Researcher: The target is a protein-tyrosine-phosphatase from a Gemmatimonadota bacterium.

Target sequence: MEKRSKIEQSFRLLFVCTGNTCRSPMAEVIARNEIEQRSWNSVEVRSAGIAAFDGAGASSGASRASEAHGLDLTGHRATFLTKEAVTWADLILVMSTSHLMSVAELGAGEISSLITSFADEREGQAISESVPDPVGGTEQEYLETFDLIKDLVNKVLQRIGRSGYK

Starting binder: SKKARKRFIKEIIPVLLKYITEEEIEAFIAGKADVEKIIKRLSKRNPQVAKIILQLLERLKEELAALQ

Backbone model:
Amino acid sequence: MEKRSKIEQSFRLLFVCTGNTCRSPMAEVIARNEIEQRSWNSVEVRSAGIAAFDGAGASSGASRASEAHGLDLTGHRATFLTKEAVTWADLILVMSTSHLMSVAELGAGEISSLITSFADEREGQAISESVPDPVGGTEQEYLETFDLIKDLVNKVLQRIGRSGYK
Amino acid sequence: SKKARKRFIKEIIPVLLKYITEEEIEAFIAGKADVEKIIKRLSKRNPQVAKIILQLLERLKEELAALQ
Repeated sequence: MEKRSKIEQSFRLLFVCTGNTCRSPMAEVIARNEIEQRSWNSVEVRSAGIAAFDGAGASSGASRASEAHGLDLTGHRATFLTKEAVTWADLILVMSTSHLMSVAELGAGEISSLITSFADEREGQAISESVPDPVGGTEQEYLETFDLIKDLVNKVLQRIGRSGYK
Repeated sequence: SKKARKRFIKEIIPVLLKYITEEEIEAFIAGKADVEKIIKRLSKRNPQVAKIILQLLERLKEELAALQ
């Protein structure tokens, strides 16, 4: 049995989408970059997919959208959402209502929210809109989804920072 | 917007149908559903799922009313 020590009192944030090739990798790389730029030491970020094929790379659209903002997804390797990942997380942020149902079925509903609901501080209220899936869409749709996720992640991190994790 | 509202409705109906019947959805919208019975059934499977389904049903009702 492994126990977290005082020096490991970090906040563990997990982003979840379907394949872990587009929306959640973009959220992860944006969050990791923002944490680095803010010089935070107490927030760890991962991503996973409820139907991910382990080891798959990020989609080309997601990689190009990230590169347009100076972020690199070429090292991303998709990870299936396991109970171990759920146990790791302090907060799970999902991209859609379907994802929210899936994480609730894994027993993680109490620590899970739509990213839009959490960013707007409304997770106990009416269900917010999902983040659109750009897969199969245009480069512009990937860029728009990237920009939306960037805004949401900034709000998420501002909220987490107010809770004392930095 | 009306377009975003319609898109949201199209997204949540298939999610609801994985857990409850079309008849139960229609009854809920009409204010005739036995909500306690639906929630009890779903809670036996997973209480967290039951809570989310109720929130989605309430949101669906609000979104449909707003389109009138």

Modeller: Nothing here is measured; every structure and every effect on binding is a computed prediction.

Researcher: The binder's Q48, in helix 4, lies against the target's G109 and E110 and hydrogen-bonds to the G109 backbone. Is Q48T favourable or unfavourable for binding?

Modeller: Favourable, by prediction, so it becomes the baseline. T48 still touches G109, reaches the target's Q125 and hydrogen-bonds to E110. Elsewhere, the binder's F8 trades target E129 for I127, its I52 meets Q125, and its E11 loses a hydrogen bond to T97. A short polar residue may fit this loop more snugly.

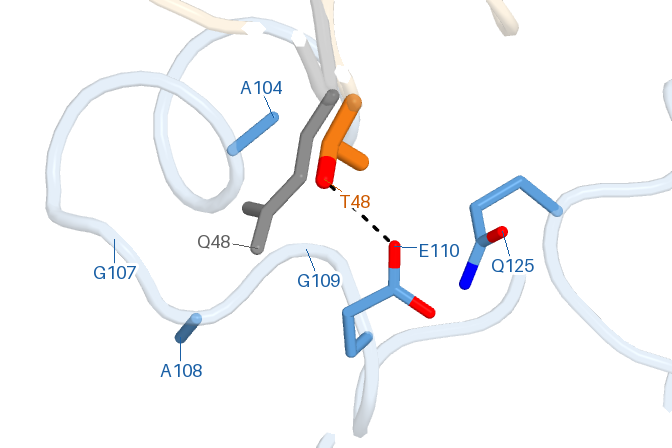
Q48T near target G109, E110 and Q125, with the old side chain gray, the new one orange and target residues blue. Each close-up shows one of several predicted models, with close polar atoms joined by dashes; the text counts only contacts that most of the models share.

Researcher: Binder Q55, also in helix 4, rests on target I127. Would Q55K leave binding unaffected?

Modeller: Yes, predicted binding is essentially unaffected, and the baseline keeps Q55. The lysine leans on target Q125 instead, while binder T48 loses touch with that residue. One peripheral contact seems to substitute for another.

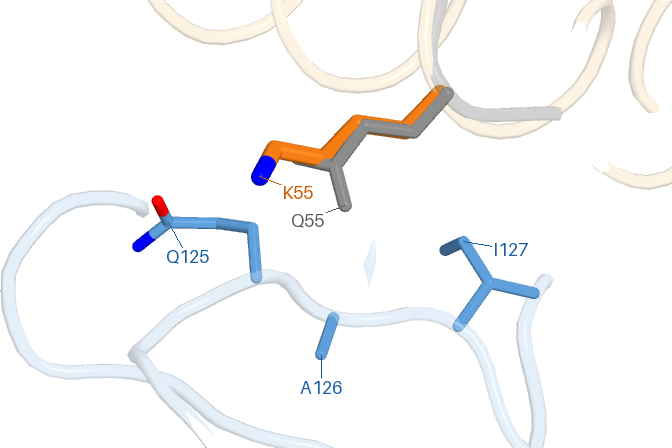
Q55K beside target Q125, A126 and I127.

Researcher: Suppose A4R+I20V+K32E were present. Binder A4 is in helix 1, I20 and K32 are in loops, and none has a steady target contact. Would this be a poorer binder?

Modeller: No, the prediction is a better one, and all three replacements join the baseline. R4 forms a salt bridge with target E129, while V20 and E32 make no lasting contact. The charge pair is a plausible cause, but this variant cannot separate the three.

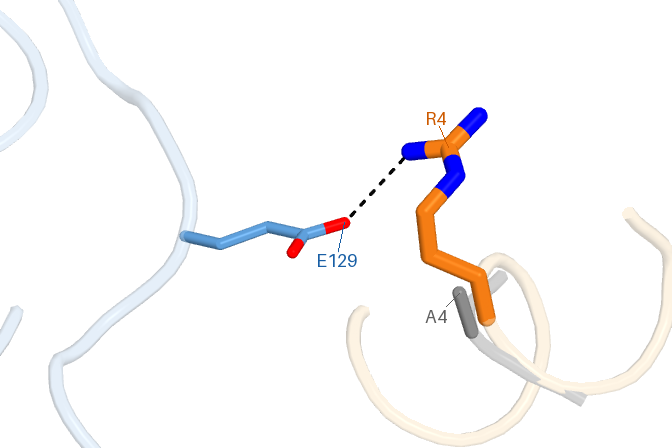
A4R with target E129.

Researcher: In helix 1, binder R7 has no stable contact and E11 hydrogen-bonds to target T97 and S130. In helix 4, V49 sits against target M101, A104 and E105. True or false: R7A+E11H+V49T would favour binding.

Modeller: False; it is predicted to disfavour binding strongly, so the baseline stands. No reliable bound arrangement emerges, leaving no new contacts to read. Histidine may not reproduce the glutamate's hydrogen bonds, and threonine brings a hydroxyl to a largely nonpolar patch, but neither can be singled out.

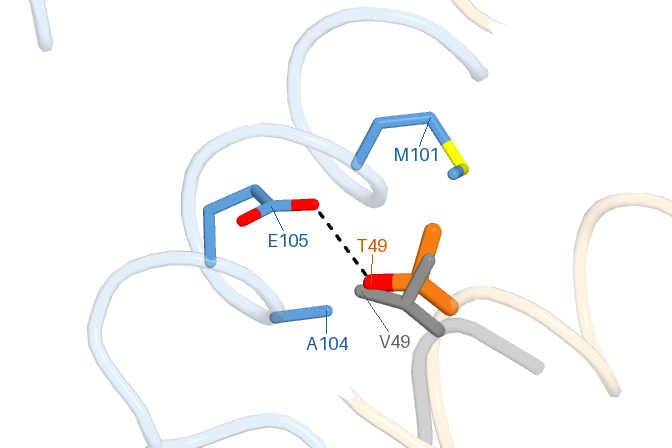
V49T beside target M101, A104 and E105.

Researcher: Binder F8, in helix 1, packs against target I127. Does the F8D variant bind more tightly than the baseline?

Modeller: No; modelled binding is far weaker, and F8 stays. D8 only grazes target E129. Binder Q55 picks up I127, but I52 loses Q125. Probably the ring's hydrophobic cover is missed, and a carboxylate is unwelcome near a glutamate.

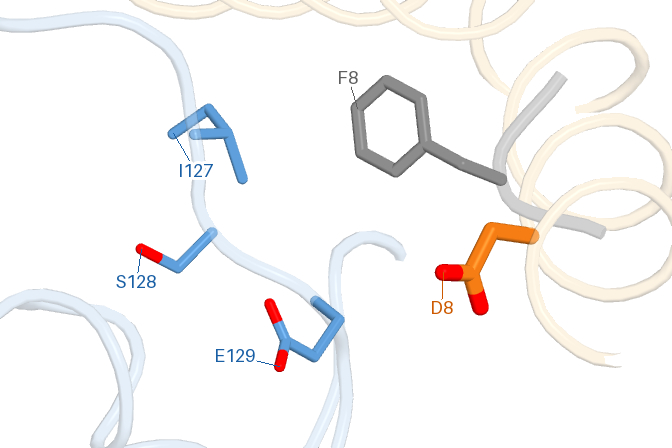
F8D beside target I127, S128 and E129.

Researcher: Binder P14 lies within helix 1 and makes no steady contact with the target. Is P14A worse at binding than the baseline?

Modeller: No, it is predicted to be better, and it is carried forward. A14 makes no steady contact either, but binder F8 now also lies against target S128 and E129, and binder R59 against I127. Proline lacks the backbone NH that a helix uses for hydrogen bonding, so alanine may let helix 1 seat itself better.

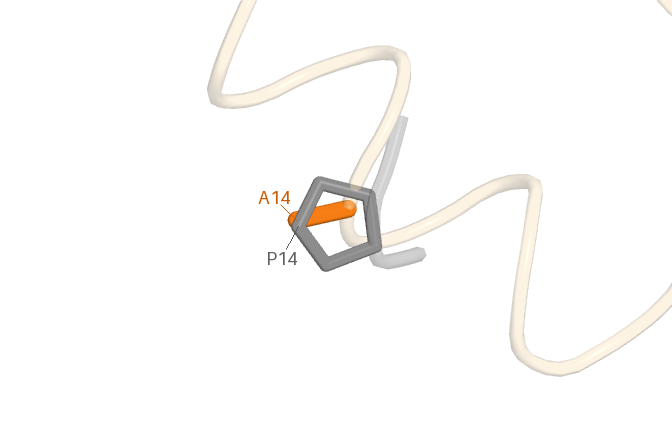
P14A, with no target residue close enough to be drawn.

Researcher: Binder L56, in helix 4, contacts target T97 and I127. Is L56P favourable or unfavourable?

Modeller: Very unfavourable in the prediction, so leucine stays. The model cannot place this variant on the target with confidence. Proline likely distorts a helix that carries much of the interface, besides removing a sizeable hydrophobic side chain.

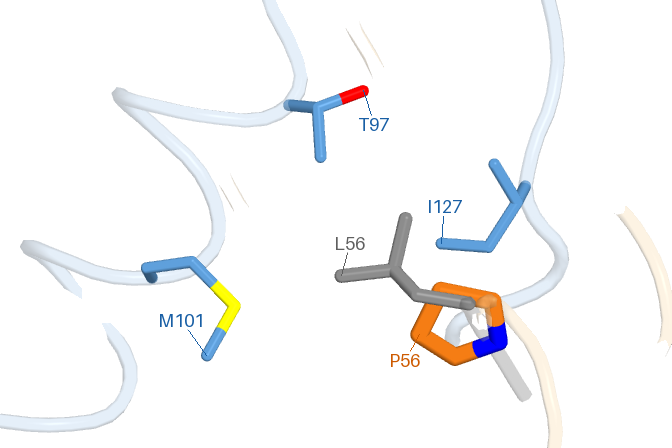
L56P, laid onto the earlier design's pose, near target T97, M101 and I127.

Researcher: Binder R4 lies along target E129 and forms a salt bridge with it, R5 has no steady partner, and T48 touches G109 and hydrogen-bonds to E110. Would R4E+R5K+T48E leave binding unaffected?

Modeller: No, computed binding drops sharply, and the baseline is unchanged. E4 loses E129, and K5 finds no partner. E48 hydrogen-bonds to the G109 backbone but presses its negative charge against E110. Binder E11 gains hydrogen bonds to T97, while I52 and R59 lose packing. Placing acids by two target glutamates is the likely trouble, though their shares are unknown.

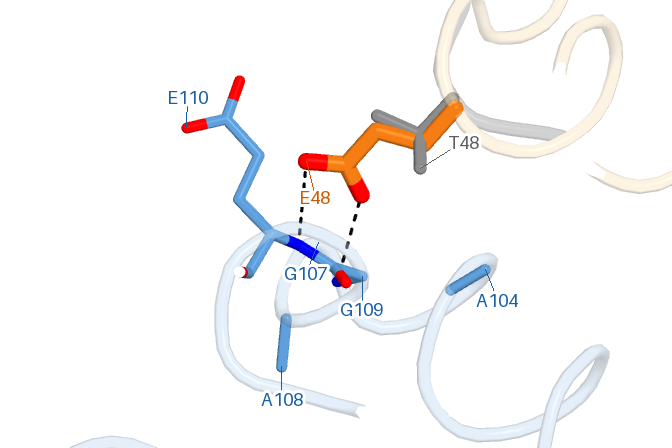
T48E beside target A104, G109 and E110.

Researcher: Suppose R4M were present alone, replacing the arginine that pairs with target E129. Would the binder be poorer?

Modeller: Yes, a poorer one is expected, so R4 remains. M4 hardly reaches E129. Methionine is long and flexible but offers neither a charge nor a hydrogen-bond donor, which suggests that the polar interaction is what counts here.

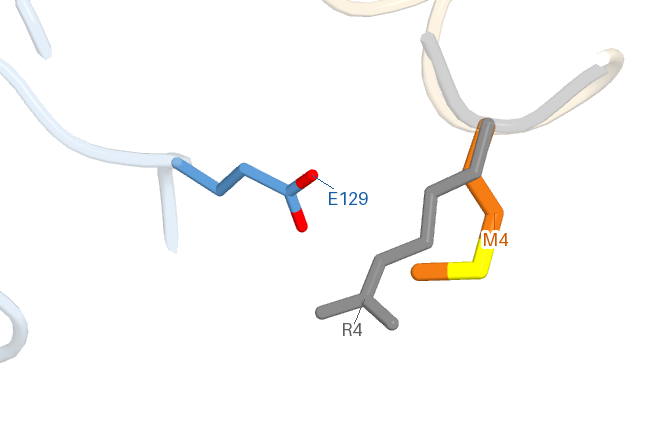
R4M with target E129.

Researcher: Binder R45, in helix 3, makes a salt bridge with target E105. T48 contacts G109 and E110, and V49 covers M101, A104 and E105. True or false: R45H+T48E+V49E would favour binding.

Modeller: False; predicted binding is far worse, with no trustworthy docking, and none of these is kept. The variant removes a positive charge and adds two negative ones facing E105 and E110, one of them in place of a hydrophobic contact. Repulsion and the cost of burying a charge could both contribute.

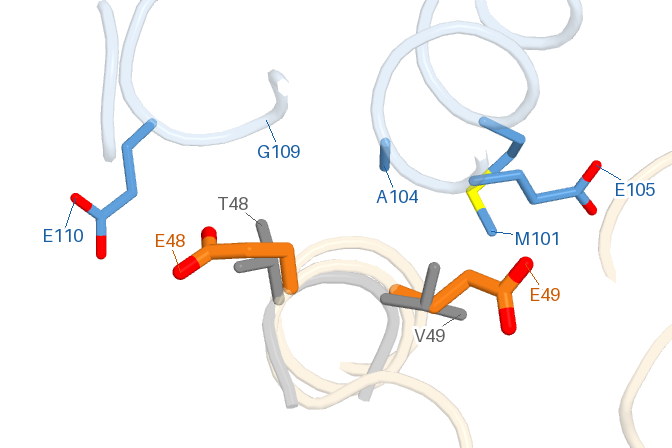
T48E+V49E near target M101, A104, E105, G109 and E110.

Researcher: Binder N46, in the loop before helix 4, hydrogen-bonds to the backbone of target A104. Does N46A bind more tightly?

Modeller: No, binding is essentially unchanged in the model, and the baseline keeps N46. Alanine just brushes A104, and target E110 loses both its hydrogen bond with binder T48 and its salt bridge with binder K51. These polar links appear dispensable, perhaps because water can replace them.

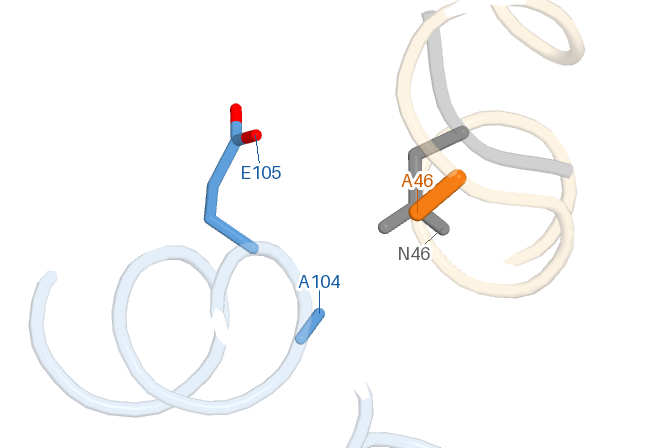
N46A beside target A104 and E105.

Researcher: Is R45K, which replaces the binder arginine bridging to target E105, worse than the baseline?

Modeller: No, the predictions are comparable, and R45 is retained. K45 holds no steady target contact, so that salt bridge seems to add little. Lysine does keep the positive charge, so this does not show whether the charge is needed.

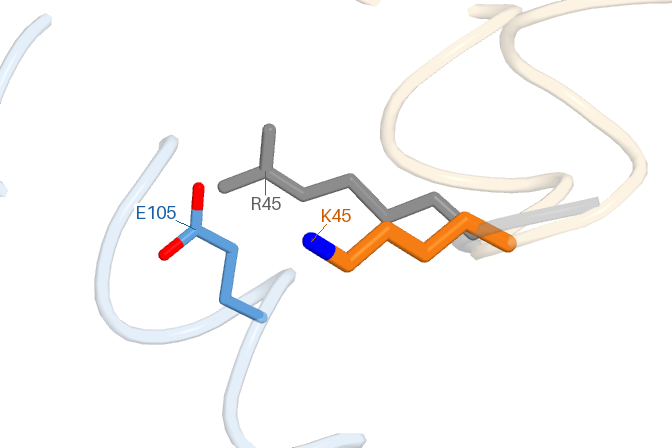
R45K with target E105.

Researcher: Binder Y19, at the end of helix 1, rests on target M101 and hydrogen-bonds to E105. Is Y19P favourable or unfavourable?

Modeller: Strongly unfavourable by prediction, and it is not adopted. No dependable complex is found. Proline removes the tyrosine's contacts and constrains the backbone, so the damage may come from a disturbed helix as much as from the missing ring.

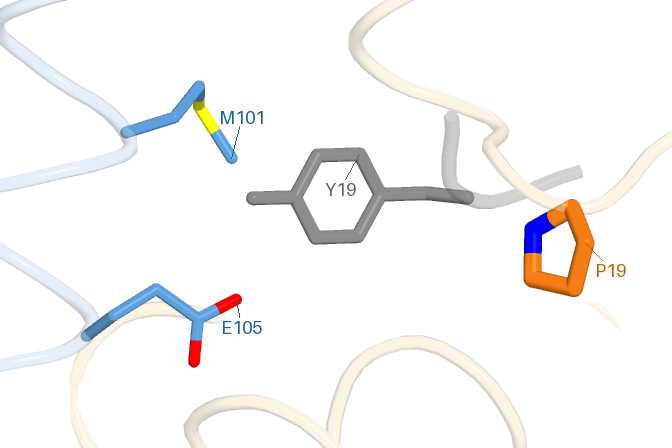
Y19P, laid onto the earlier design's pose, near target M101 and E105.

Researcher: In the present baseline, binder Q55 only skims target Q125, A126 and I127. Would Q55Y leave binding unaffected?

Modeller: Yes, it is expected to be about the same, so Q55 stays. The tyrosine settles against Q125, as lysine does. There seems to be room for a ring here, but no pocket to reward it.

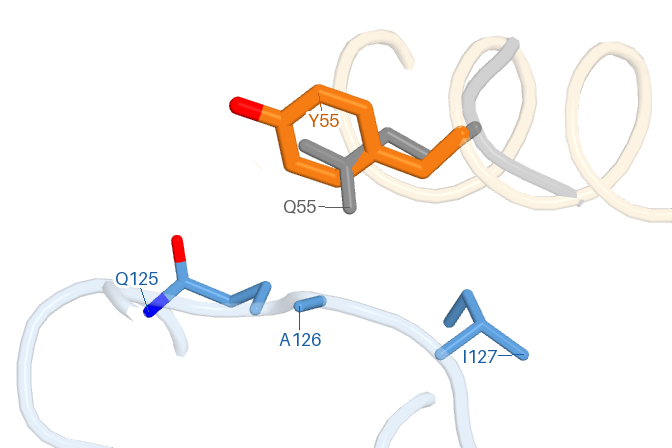
Q55Y beside target Q125, A126 and I127.

Researcher: Binder F8 lies against target I127, S128 and E129, V49 against M101, A104 and E105, and L54 in helix 4 has no steady contact. Would F8Y+V49L+L54I make a poorer binder?

Modeller: Yes, a much poorer one by prediction, so the baseline holds. Y8 hydrogen-bonds to the S128 backbone and still touches E129, but leaves I127. L49 keeps only M101, and I54 has no steady partner. These conservative replacements may spoil a close fit at 8 or 49, though none is tested alone.

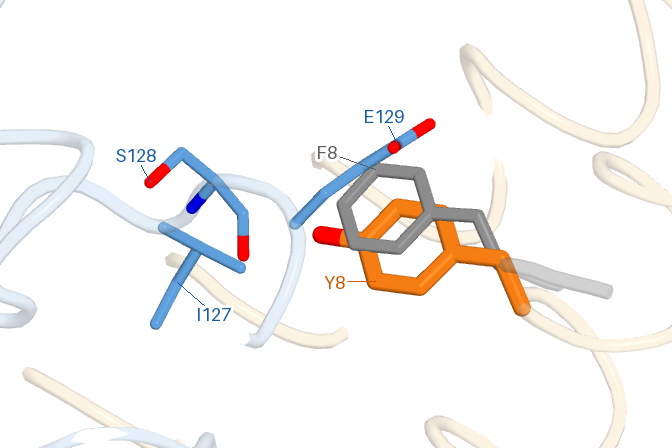
F8Y beside target I127, S128 and E129.

Researcher: Binder R4 pairs with target E129, Y19 contacts M101 and E105, and I53 in helix 4 packs against M101. True or false: R4H+Y19V+I53V would favour binding.

Modeller: False; modelled binding is about level, and the baseline stays. H4 touches and hydrogen-bonds to E129, V19 keeps M101 without the bond to E105, and V53 scarcely reaches M101. Binder E11 and R59 gain contacts with T97 and A126, while F8 loses I127 and S128, and K51 loses E110. Histidine may supply the polar partner that methionine cannot, and tyrosine at 19 looks nonessential, although gains could be masking losses.

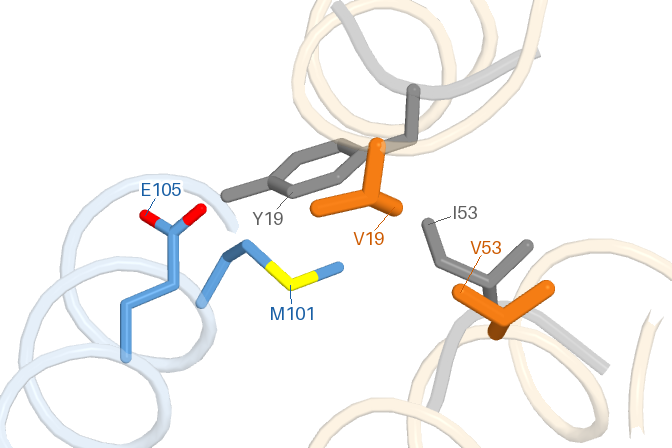
Y19V+I53V beside target M101 and E105.

Researcher: Binder K18, in helix 1, makes only faint contact with target S98. Does K18R bind more tightly?

Modeller: No, predicted binding hardly moves, and K18 is kept. R18 does hydrogen-bond to S98, but such a bond at the rim probably just replaces one with water.

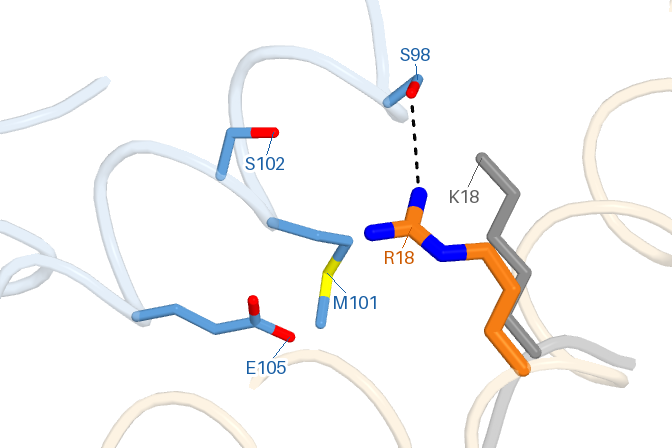
K18R near target S98, M101, S102 and E105.

Researcher: Is Q55M worse than the baseline, whose glutamine lightly brushes target Q125, A126 and I127?

Modeller: No, they are comparable in the prediction, and Q55 remains. M55 rests on Q125. Charged, aromatic and aliphatic replacements all reach that residue without benefit, which suggests a tolerant edge position.

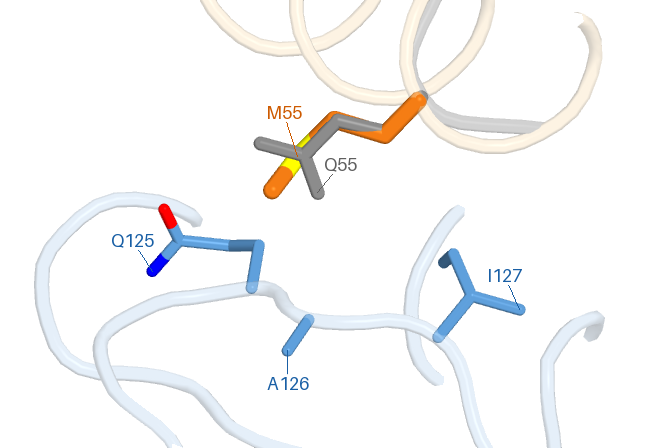
Q55M beside target Q125, A126 and I127.

Researcher: Which design is best overall?

Modeller: The one carrying A4R+P14A+I20V+K32E+Q48T. It is predicted to bind far better than the start, with a confidently modelled interface.

Its sequence is: SKKRRKRFIKEIIAVLLKYVTEEEIEAFIAGEADVEKIIKRLSKRNPTVAKIILQLLERLKEELAALQ

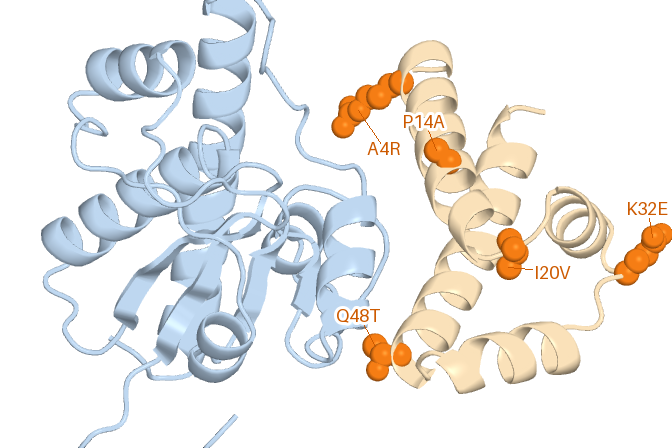
The whole final complex, with the target pale blue, the binder pale orange and side chains that differ from the start as orange spheres.

Researcher: What does this target want from a binder?

Modeller: The predictions favour a hydrophobic face on binder helices 1 and 4. V15, Y19, V49, I52 and I53 gather around target M101, L56 spans T97 and I127, and F8 covers the I127 to E129 loop. Phenylalanine at 8 and valine at 49 are the safest choices: every variant changing either fares far worse, though 49 is never changed alone.

Around that face, they favour partners for the target's glutamates: arginine, or possibly another hydrogen-bond donor, at binder position 4 for E129, and a small polar threonine at 48 beside G109 and E110. Binder E11, which hydrogen-bonds to S130, is prudent to keep. Positions 18, 45, 46 and 55 tolerate the replacements tried, without predicted gain.

They disfavour acidic side chains facing target E105, E110 or E129, and proline in the contacting helices. Alanine beats proline even at binder position 14, which makes no steady contact with the target.